# An antibody Fv against a Bacillota transposase domain

## The starting design and its site

The target is a Transposase IS111A/IS1328/IS1533 N-terminal domain-containing protein from Bacillota, and the sequence shown may be one domain of it. All structures and binding effects here come from computation, not experiment.

Target sequence: MEGPIISIDVSNGNSHYILFEKNNKKVGGVHKINHDVEGFARLKTDIKILSDKVGEKVCVVYEATGVYTHPLQRFLEKMISNNISFRR

Starting design: VH: QVQLQESGPGLVKPSQTLSLTCSFSGFSLSTDDNVVGWIRQPSGKGLEWLAHIHFDGIKFYNPSLKSRLTISKDTSKNQVSLKITSVTAADTAVYFCARRKEYGLYFESWGQGTLVTVSS VL: DIQMTQSTSSLSASVGDRVTITCRASQSISFEANWYQQKPGKAVKLLIYWASKLQSGVPSRFSGSGSGTDYTLTISSLQQEDFATYFCQQSTYDTSTFGQGTKLEIK

Modelled complex:
Amino acid sequence: MEGPIISIDVSNGNSHYILFEKNNKKVGGVHKINHDVEGFARLKTDIKILSDKVGEKVCVVYEATGVYTHPLQRFLEKMISNNISFRR
Amino acid sequence: QVQLQESGPGLVKPSQTLSLTCSFSGFSLSTDDNVVGWIRQPSGKGLEWLAHIHFDGIKFYNPSLKSRLTISKDTSKNQVSLKITSVTAADTAVYFCARRKEYGLYFESWGQGTLVTVSS
Amino acid sequence: DIQMTQSTSSLSASVGDRVTITCRASQSISFEANWYQQKPGKAVKLLIYWASKLQSGVPSRFSGSGSGTDYTLTISSLQQEDFATYFCQQSTYDTSTFGQGTKLEIK
């Protein structure tokens, strides 16, 4: 995938994610958030920063499995913007 | 053309409140993705970020100083203000205001700075 | 709370030299570092943003590189006007942190 992506590993009540810009160039380290208002706000902010840096929509990639993903999925579905597209 | 200019009292006595104003032109804090921050520099020392305020009014403070800082904006006057309560000699510094974009994370434009001395 | 460390506080060099200034973050920063120049009595000037992008109006002899925790600023051929103090910086949405500065002096 040539465009910027965020790869999310979903756990019970929290997620870890890595940011990539073009050509799988990793940006920063591994990030951790809890599935709460503050954690999702941080994820939204990082997506927008990456999108602004690269000038393209960020593709969010995660496994859509089980109940663990429902809070993240609900958040992402509400976050339709110029900065994000997503893929499961 | 983006320009910022700091103004302040020059001299402040210990325990008083230091008030600073950043007047700017070439951008607005009513729209767009602008952020104005305050950074200070004691003589011969490095830069210390103090606070910043976003176009939508969200504010952030340096955690080590948060209890003494208040940042505010007057969007119609193109001004941002910073207050520092209970000043000591450690607050003697050149004070800069600077502008960044909300998601740019780097300060593109800086004022010239204003010296504030805390002395009895 | 991320700290940015410039291990060299002062560096002497001659006009024409290649100069490298380093900066290390205490842990991997969320994004990339930026570089600023300060001359006595002057406003601080942005040189490099996003680790390696050159700000408009900055001479091409300035370049930056790095990722994760280690960042560098390079001046390929030092000019008289480049004697100044250089700061690295990182920000999150919420905070900003500067290095202590590296003063570049004429030899």
């Amino acid at each position: 995938m040539e465009g910027p992506i965020i790869s999310i590993d979903v756990s019970n009540g929290n997620s870890h994610y890595i940011l990539f810009e073009k050509n799988n160039k990793k940006v920063g380290g591994v990030h951790k958030i809890n599935h709460d208002v503050e954690g999702f706000a941080r994820l939204k902010t990082d997506i927008k920063i990456l999108s602004d840096k690269v000038g393209e929509k960020v593709c969010v990639v995660y496994e859509a499995t089980g109940v663990y993903t429902h809070p993240l999925q609900r958040f992402l579905e509400k976050m339709i913007s110029n900065n994000i597209s997503f893929r499961r | 053309q983006v320009q910022l200019q700091e103004s302040g009292p020059g001299l402040v006595k210990p325990s008083q409140t230091l008030s600073l104003t950043c007047s700017f032109s070439g951008f607005s804090l009513s729209t767009d993705d602008n952020v104005v921050g305050w950074i200070r520099q004691p003589s011969g020392k490095g830069l210390e970020w103090l606070a910043h305020i976003h176009f939508d009014g969200i504010k952030f403070y340096n955690p080590s100083l948060k209890s003494r800082l208040t940042i505010s904006k007057d969007t119609s006057k193109n001004q941002v203000s910073l207050k520092i309560t209970s000043v000591t000699a450690a607050d003697t510094a050149v004070y800069f205001c600077a502008r960044r974009k909300e998601y740019g994370l780097y300060f593109e434009s800086w004022g010239q700075g204003t010296l504030v001395t805390v002395s009895s | 709370d991320i700290q940015m460390t410039q291990s060299t506080s002062s560096l002497s060099a001659s006009v024409g030299d290649r100069v490298t200034i380093t900066c290390r973050a205490s842990q991997s920063i969320s994004f990339e570092a930026n570089w600023y120049q300060q001359k006595p009595g002057k406003a601080v000037k942005l040189l490099i943003y996003w680790a390696s992008k050159l700000q408009s109006g900055v001479p091409s002899r300035f370049s930056g590189s790095g990722s994760g925790t280690d960042y560098t600023l390079t001046i390929s051929s030092l000019q008289q006007e480049d004697f100044a103090t250089y700061f690295c910086q990182q920000s999150t949405y919420d905070t900003s942190t500067f290095g202590q500065g590296t003063k570049l002096e004429i030899k």

Binder residues carry HC (heavy chain) or LC (light chain), and all others belong to the target. Numbering runs sequentially along each chain and follows no antibody scheme.

The Fv sits mainly against a target helix. From CDR-H3, HC Y103 lies on target K48, I49 and D52, while HC L105 meets I49. LC F31 reaches strand residue L19 as well as D46 and I49, LC W50 covers I49 and K53, and LC Y93 rests on T45. LC E32 forms salt bridges with target K25 and K53, but also lies near the like charge of E21. This design is the first lead, and each variant is compared with the current lead.

## The side chains around target T45 and I49

The first design combines LC W50→N with LC Y93→D and is predicted to be strongly deleterious. The tryptophan lies across target I49 and K53, and the tyrosine against T45. Smaller polar groups probably cannot cover the same surface, but the variant has no reliable pose, and the two effects cannot be separated.

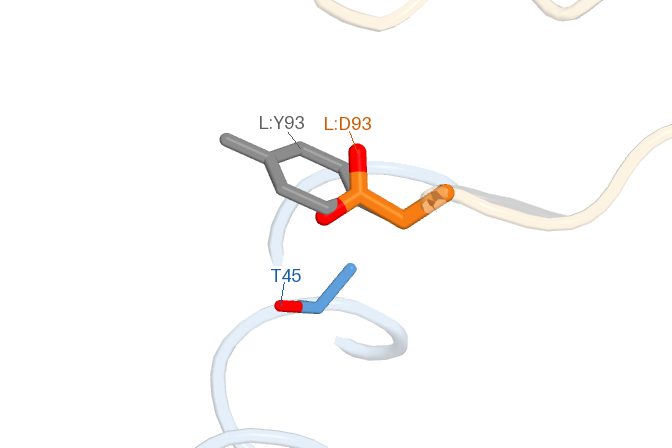
LC Y93→D near target T45, overlaid on the earlier pose, with the old side chain in gray, the new one in orange and target residues in blue. Here and below, any dashes link polar atoms that lie close in one sampled model; the text follows the consensus of the predictions, so the two can differ.

HC L105→F ranks far lower than the current lead. Leucine sits against target I49, whereas the phenylalanine variant cannot be placed with confidence. Both residues are hydrophobic, so the difficulty may be fitting a broad, rigid ring where a branched chain sits.

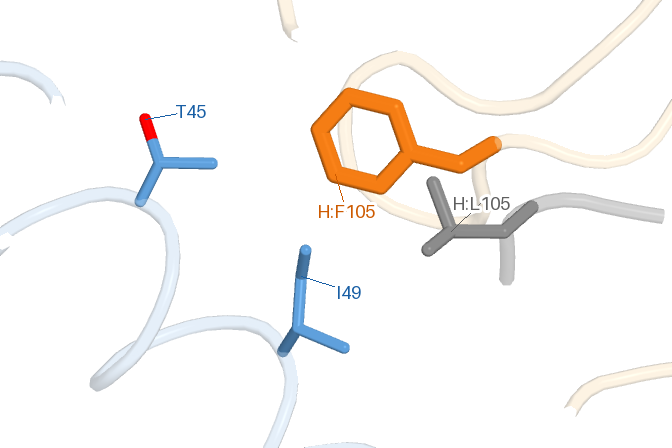
HC L105→F beside target T45 and I49.

LC W50→E gives a large predicted loss. The indole that covers target I49 and K53 is gone, and no dependable binding mode emerges. Glutamate could in principle pair with that lysine, so the result suggests that a broad nonpolar face is worth more here than a complementary charge.

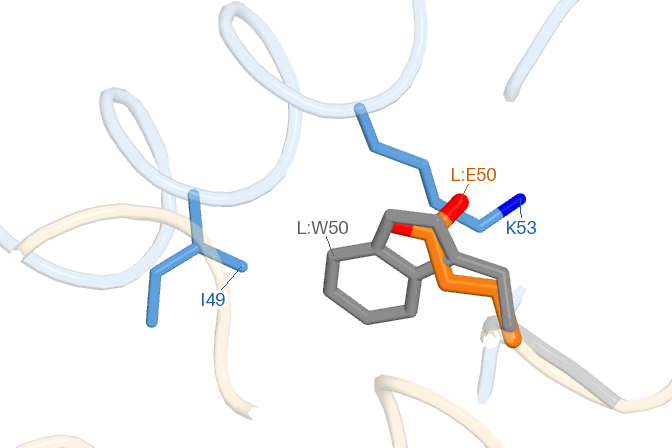
LC W50→E with target I49 and K53, overlaid on the earlier pose.

With HC Y103→K and LC F31→I together, the design comes out far behind in the prediction. Its pose is uncertain, leaving only the old contacts as a guide. Lysine replaces a ring lying on target K48, I49 and D52, and might be repelled by K48. Isoleucine may fill the space among L19, D46 and I49 less well than phenylalanine. Either edit could be responsible.

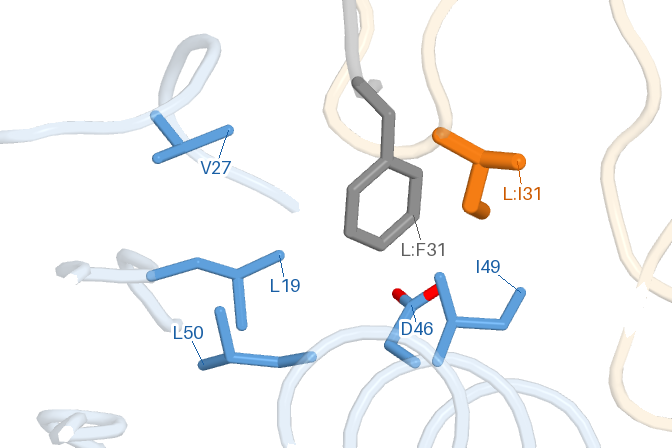
LC F31→I among target L19, V27, D46, I49 and L50.

## CDR-L1 between the target loop and helix

LC I29→V is predicted to be highly deleterious. The isoleucine only grazes target G28 and G29, yet removing one methyl group leaves the complex without a trustworthy pose. The contacts do not explain this, although the residue might support the shape of CDR-L1.

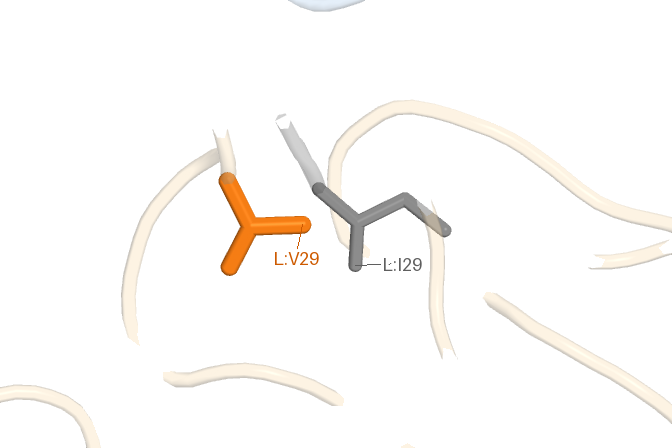
LC I29→V, with no target residue close enough to be drawn.

LC S30→K brings a predicted gain and becomes the current lead. Serine only brushes target V27, G28 and H31, while the longer lysine lies against H31 and D46 and forms a salt bridge with D46. Reaching this acidic residue on the helix is the likely benefit.

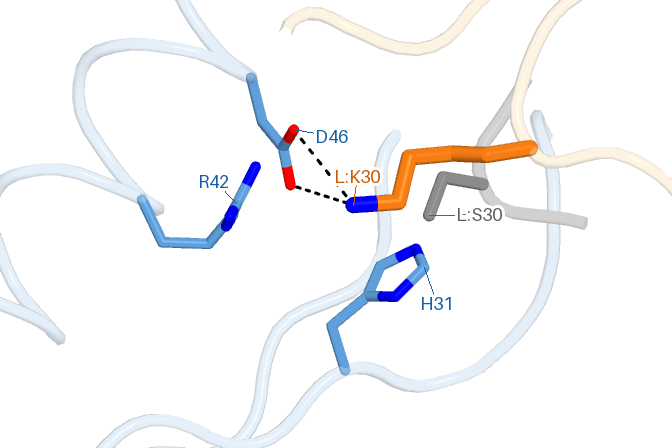
LC S30→K with target H31, R42 and D46.

Pairing LC F31→R with LC K53→N produces a design that ranks much lower. In the lead, LC F31 contacts target L19 and I49, and LC K53 donates a hydrogen bond to the backbone of target K53. The variant has no convincing pose. Placing a charge among nonpolar side chains is a plausible cost, as is the shorter reach of asparagine.

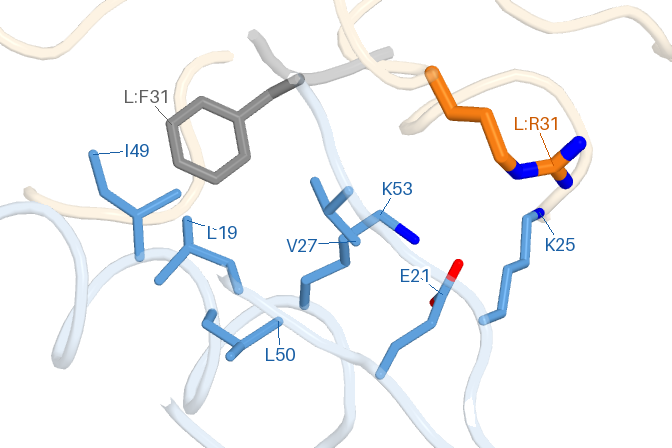
LC F31→R overlaid on the earlier pose, among target residues including L19, V27, I49 and L50.

## CDR-H3 and its neighbors along the helix

HC E102→Q comes out ahead in the prediction and is carried forward alongside LC K30. Glutamate has no stable target contact, whereas glutamine hydrogen bonds to target T45. The amide keeps about the same size, drops the charge and adds a donor, which may suit a helix face that also carries the acidic D46.

The modelled interface shifts as well. HC D32 gains a salt bridge with target K44, HC Y103 trades I49 and D52 for K44, and LC K30 reaches L19, while LC K53 loses its hydrogen bond to the target backbone. Some of the benefit may come from this reseating.

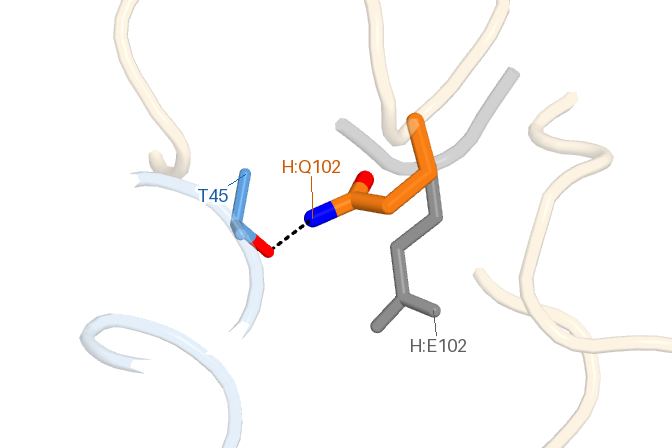
HC E102→Q beside target T45, with the old binder overlaid on the new pose.

The design carrying HC G104→I and HC L105→E shows a predicted loss. Glycine lightly touches target I49, and the bulkier isoleucine finds no lasting contact. HC E105 still lies against I49 but brings its charge close to D46, a probable source of repulsion. The bridge from HC D32 to target K44 disappears, and new contacts from LC S28 to G28 and LC D94 to R42 apparently do not compensate.

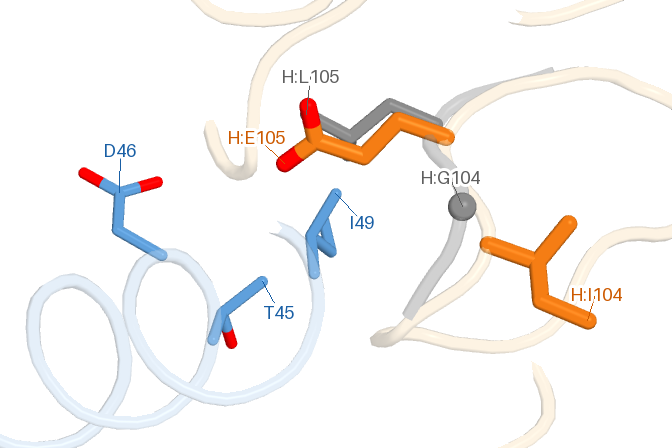
HC G104→I and HC L105→E with target T45, D46 and I49.

HC L105→I with LC F31→W also ranks lower. Isoleucine keeps the contact with target I49, and tryptophan retains L19, D46, I49 and L50 while adding V27. Elsewhere, LC Y93 picks up T45 and LC K30 loses L19. These contacts offer no clear reason for the loss, and they show that touching more of the target need not improve a design.

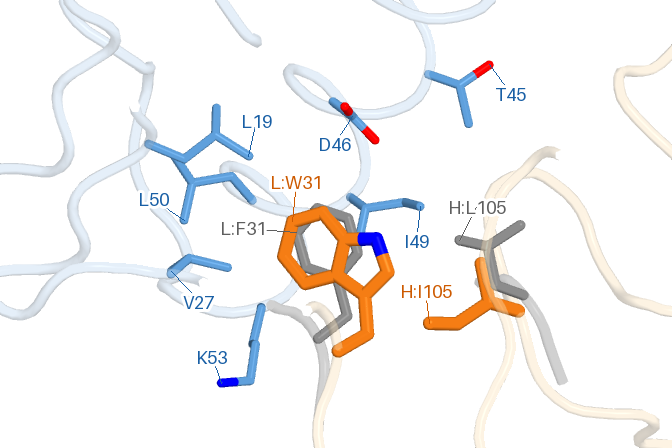
LC F31→W and HC L105→I among target residues including L19, V27, D46, I49 and L50.

Together, HC Q102→L and LC E32→N are predicted to be strongly deleterious. Leucine cannot make the hydrogen bond to target T45, and asparagine gives up the salt bridge with target K53 for glancing contact with D46 and I49. LC F31 shifts from L19 and D46 toward V27 and K53. The HC D32 bridge to K44 is lost, although LC K53 regains its hydrogen bond. Both chains are disturbed, so the loss cannot be assigned to one edit.

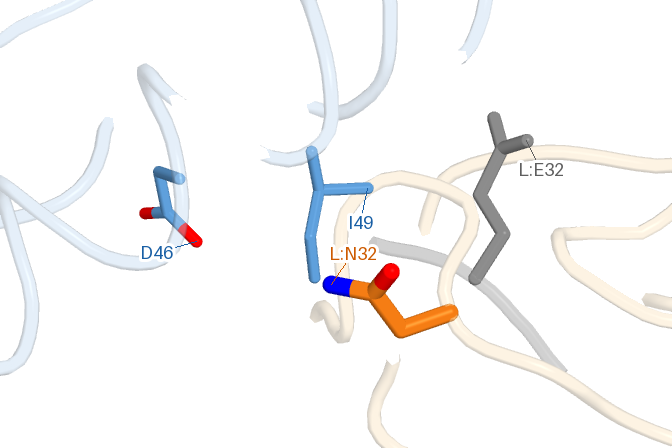
LC E32→N near target D46 and I49, with the old binder overlaid on the new pose.

## CDR-L3 and the residues flanking LC F31

LC Y93→E falls far behind the current lead in the prediction. The tyrosine now rests on target A41 and R42, and the glutamate variant has no well-defined pose. Although R42 offers a possible partner, the acidic E38 is also nearby and may disfavor another negative charge.

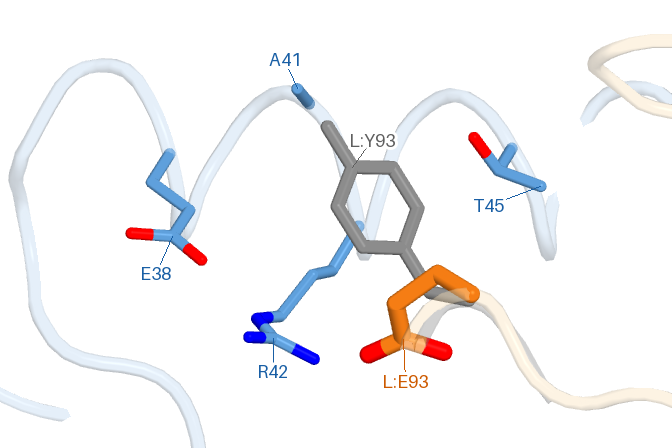
LC Y93→E with target E38, A41, R42 and T45, overlaid on the earlier pose.

A large predicted loss follows from LC K30→H. Lysine runs along target L19, V27 and H31 and makes a salt bridge with D46, while the histidine variant cannot be positioned reliably. A shorter, mostly uncharged ring probably loses the bridge while adding bulk that is harder to accommodate than either a flexible lysine or a small serine.

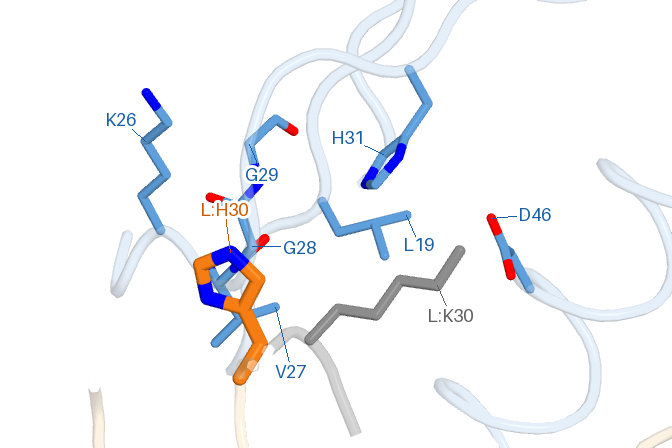
LC K30→H overlaid on the earlier pose, among target residues including L19, V27, H31 and D46.

LC K30→S combined with LC E32→G is predicted to be beneficial, and this design, still carrying HC Q102, becomes the current lead. Both edited positions give up salt bridges, to target D46 and K53 respectively, and keep only light contacts. In exchange, LC S28 settles against target G28 and hydrogen bonds to its backbone, and the backbone of LC F31 hydrogen bonds to target K53.

Removing the glutamate also ends its close approach to target E21. One reading is that smaller, uncharged residues let CDR-L1 sit more snugly, outweighing the lost bridges. The glycine is not tested alone, but the lysine that helps earlier is evidently not required in this setting.

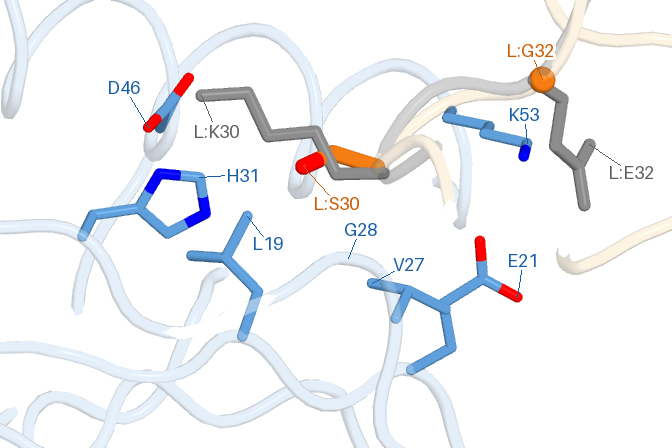
LC K30→S and LC E32→G among target residues including E21, G28, H31, D46 and K53.

## The helix face from target E38 to K53

LC Y93→T is predicted to be neutral, so the lead keeps tyrosine. Threonine maintains contact with target R42 and gives up A41. The full aromatic ring therefore seems dispensable at this end of the helix.

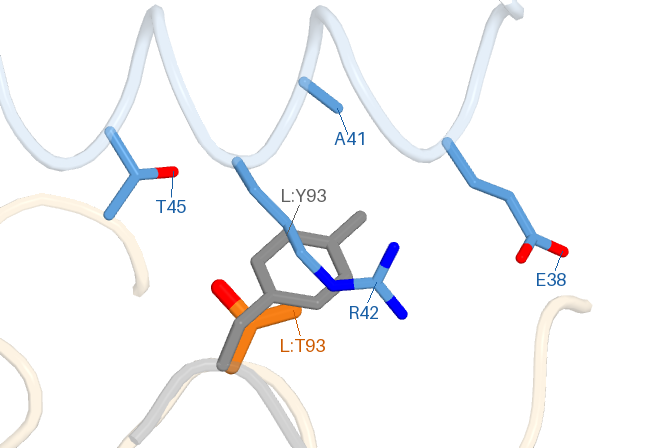
LC Y93→T beside target E38, A41, R42 and T45.

The combination of LC F31→L and LC Y93→R ranks far lower and yields no credible pose. In the lead, phenylalanine nests among target L19, D46, I49 and L50, while tyrosine lies on A41 and R42. Leucine may underfill the first site, though this design alone cannot distinguish that from an effect of arginine.

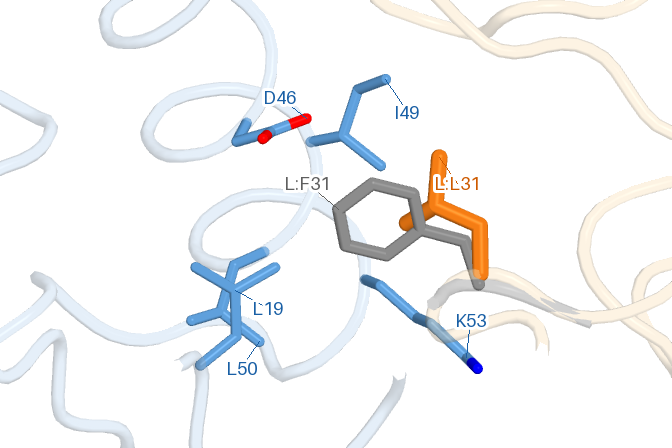
LC F31→L with target L19, D46, I49, L50 and K53, overlaid on the earlier pose.

HC Q102→E together with LC S52→D gives a large predicted loss. The hydrogen bond to target T45 fades to a slight touch, while LC position 52 has no steady contact before or after. Also lost are the HC D32 bridge to K44, the HC I58 contact with E38 and the LC S28 hydrogen bond to G28. This agrees with the earlier preference for glutamine, although the added aspartate may contribute.

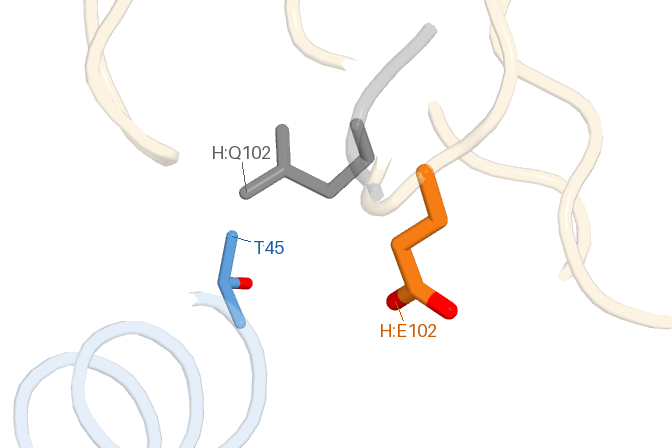
HC Q102→E beside target T45.

LC Y93→R alone ranks about level with the current lead and is not carried forward. Arginine stays against target R42 and forms a salt bridge with E38, but HC D56 now lies near the like charge of E38, perhaps offsetting the benefit. Since arginine is tolerated by itself, LC F31→L is the likely cause of the large loss when the two are paired.

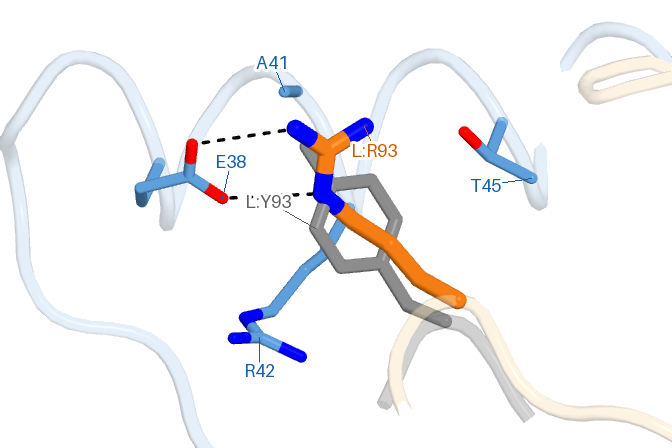
LC Y93→R with target E38, A41, R42 and T45.

## The interface as a whole

The highest-ranked design is the one produced by LC K30→S and LC E32→G, and it comes out far ahead of the start in the prediction. Because LC position 30 has returned to serine, its net edits are HC E102→Q and LC E32→G. Its interface is modelled with confidence.

Final design: VH: QVQLQESGPGLVKPSQTLSLTCSFSGFSLSTDDNVVGWIRQPSGKGLEWLAHIHFDGIKFYNPSLKSRLTISKDTSKNQVSLKITSVTAADTAVYFCARRKQYGLYFESWGQGTLVTVSS VL: DIQMTQSTSSLSASVGDRVTITCRASQSISFGANWYQQKPGKAVKLLIYWASKLQSGVPSRFSGSGSGTDYTLTISSLQQEDFATYFCQQSTYDTSTFGQGTKLEIK

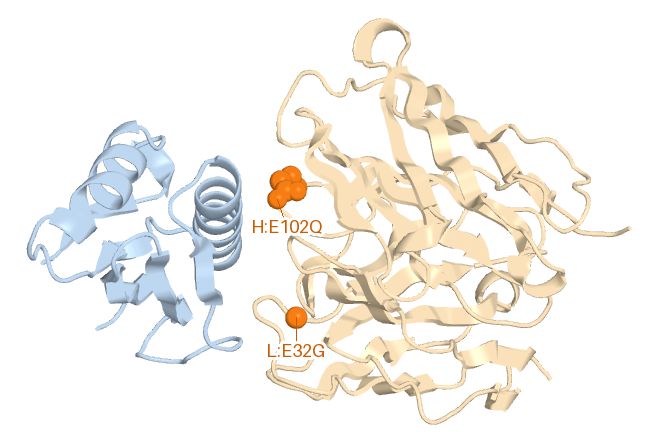
The whole final complex, with the target in pale blue, the binder in pale orange and side chains that differ from the start as orange spheres.

The predictions favor a closely fitted nonpolar group around target I49: phenylalanine at LC 31, tryptophan at LC 50 and leucine at HC 105. Every design that alters one of these ranks lower, even with a hydrophobic replacement, although the LC 31 edits always have a partner. HC Y103, also changed only in a pair, extends the packing over target K44, T45 and K48.

Around that core, they favor a neutral amide at HC 102 to hydrogen bond with target T45, and a CDR-L1 that keeps LC I29 and flanks LC F31 with serine and glycine. In the final model, HC D32 and LC D94 pair with target K44 and R42, HC I58 rests on E38 and LC S28 engages G28, though none of these binder positions is tested directly. LC 93 offers the most freedom, accepting tyrosine, threonine or arginine.

The changes predicted to be worth avoiding are charge or altered shape in the nonpolar core, histidine at LC 30, and an acidic side chain at HC 102 or LC 93. An added salt bridge should be judged together with its neighbors, since on this target the modelled benefit can be offset by a nearby like charge or matched by small residues that appear to seat the loop better.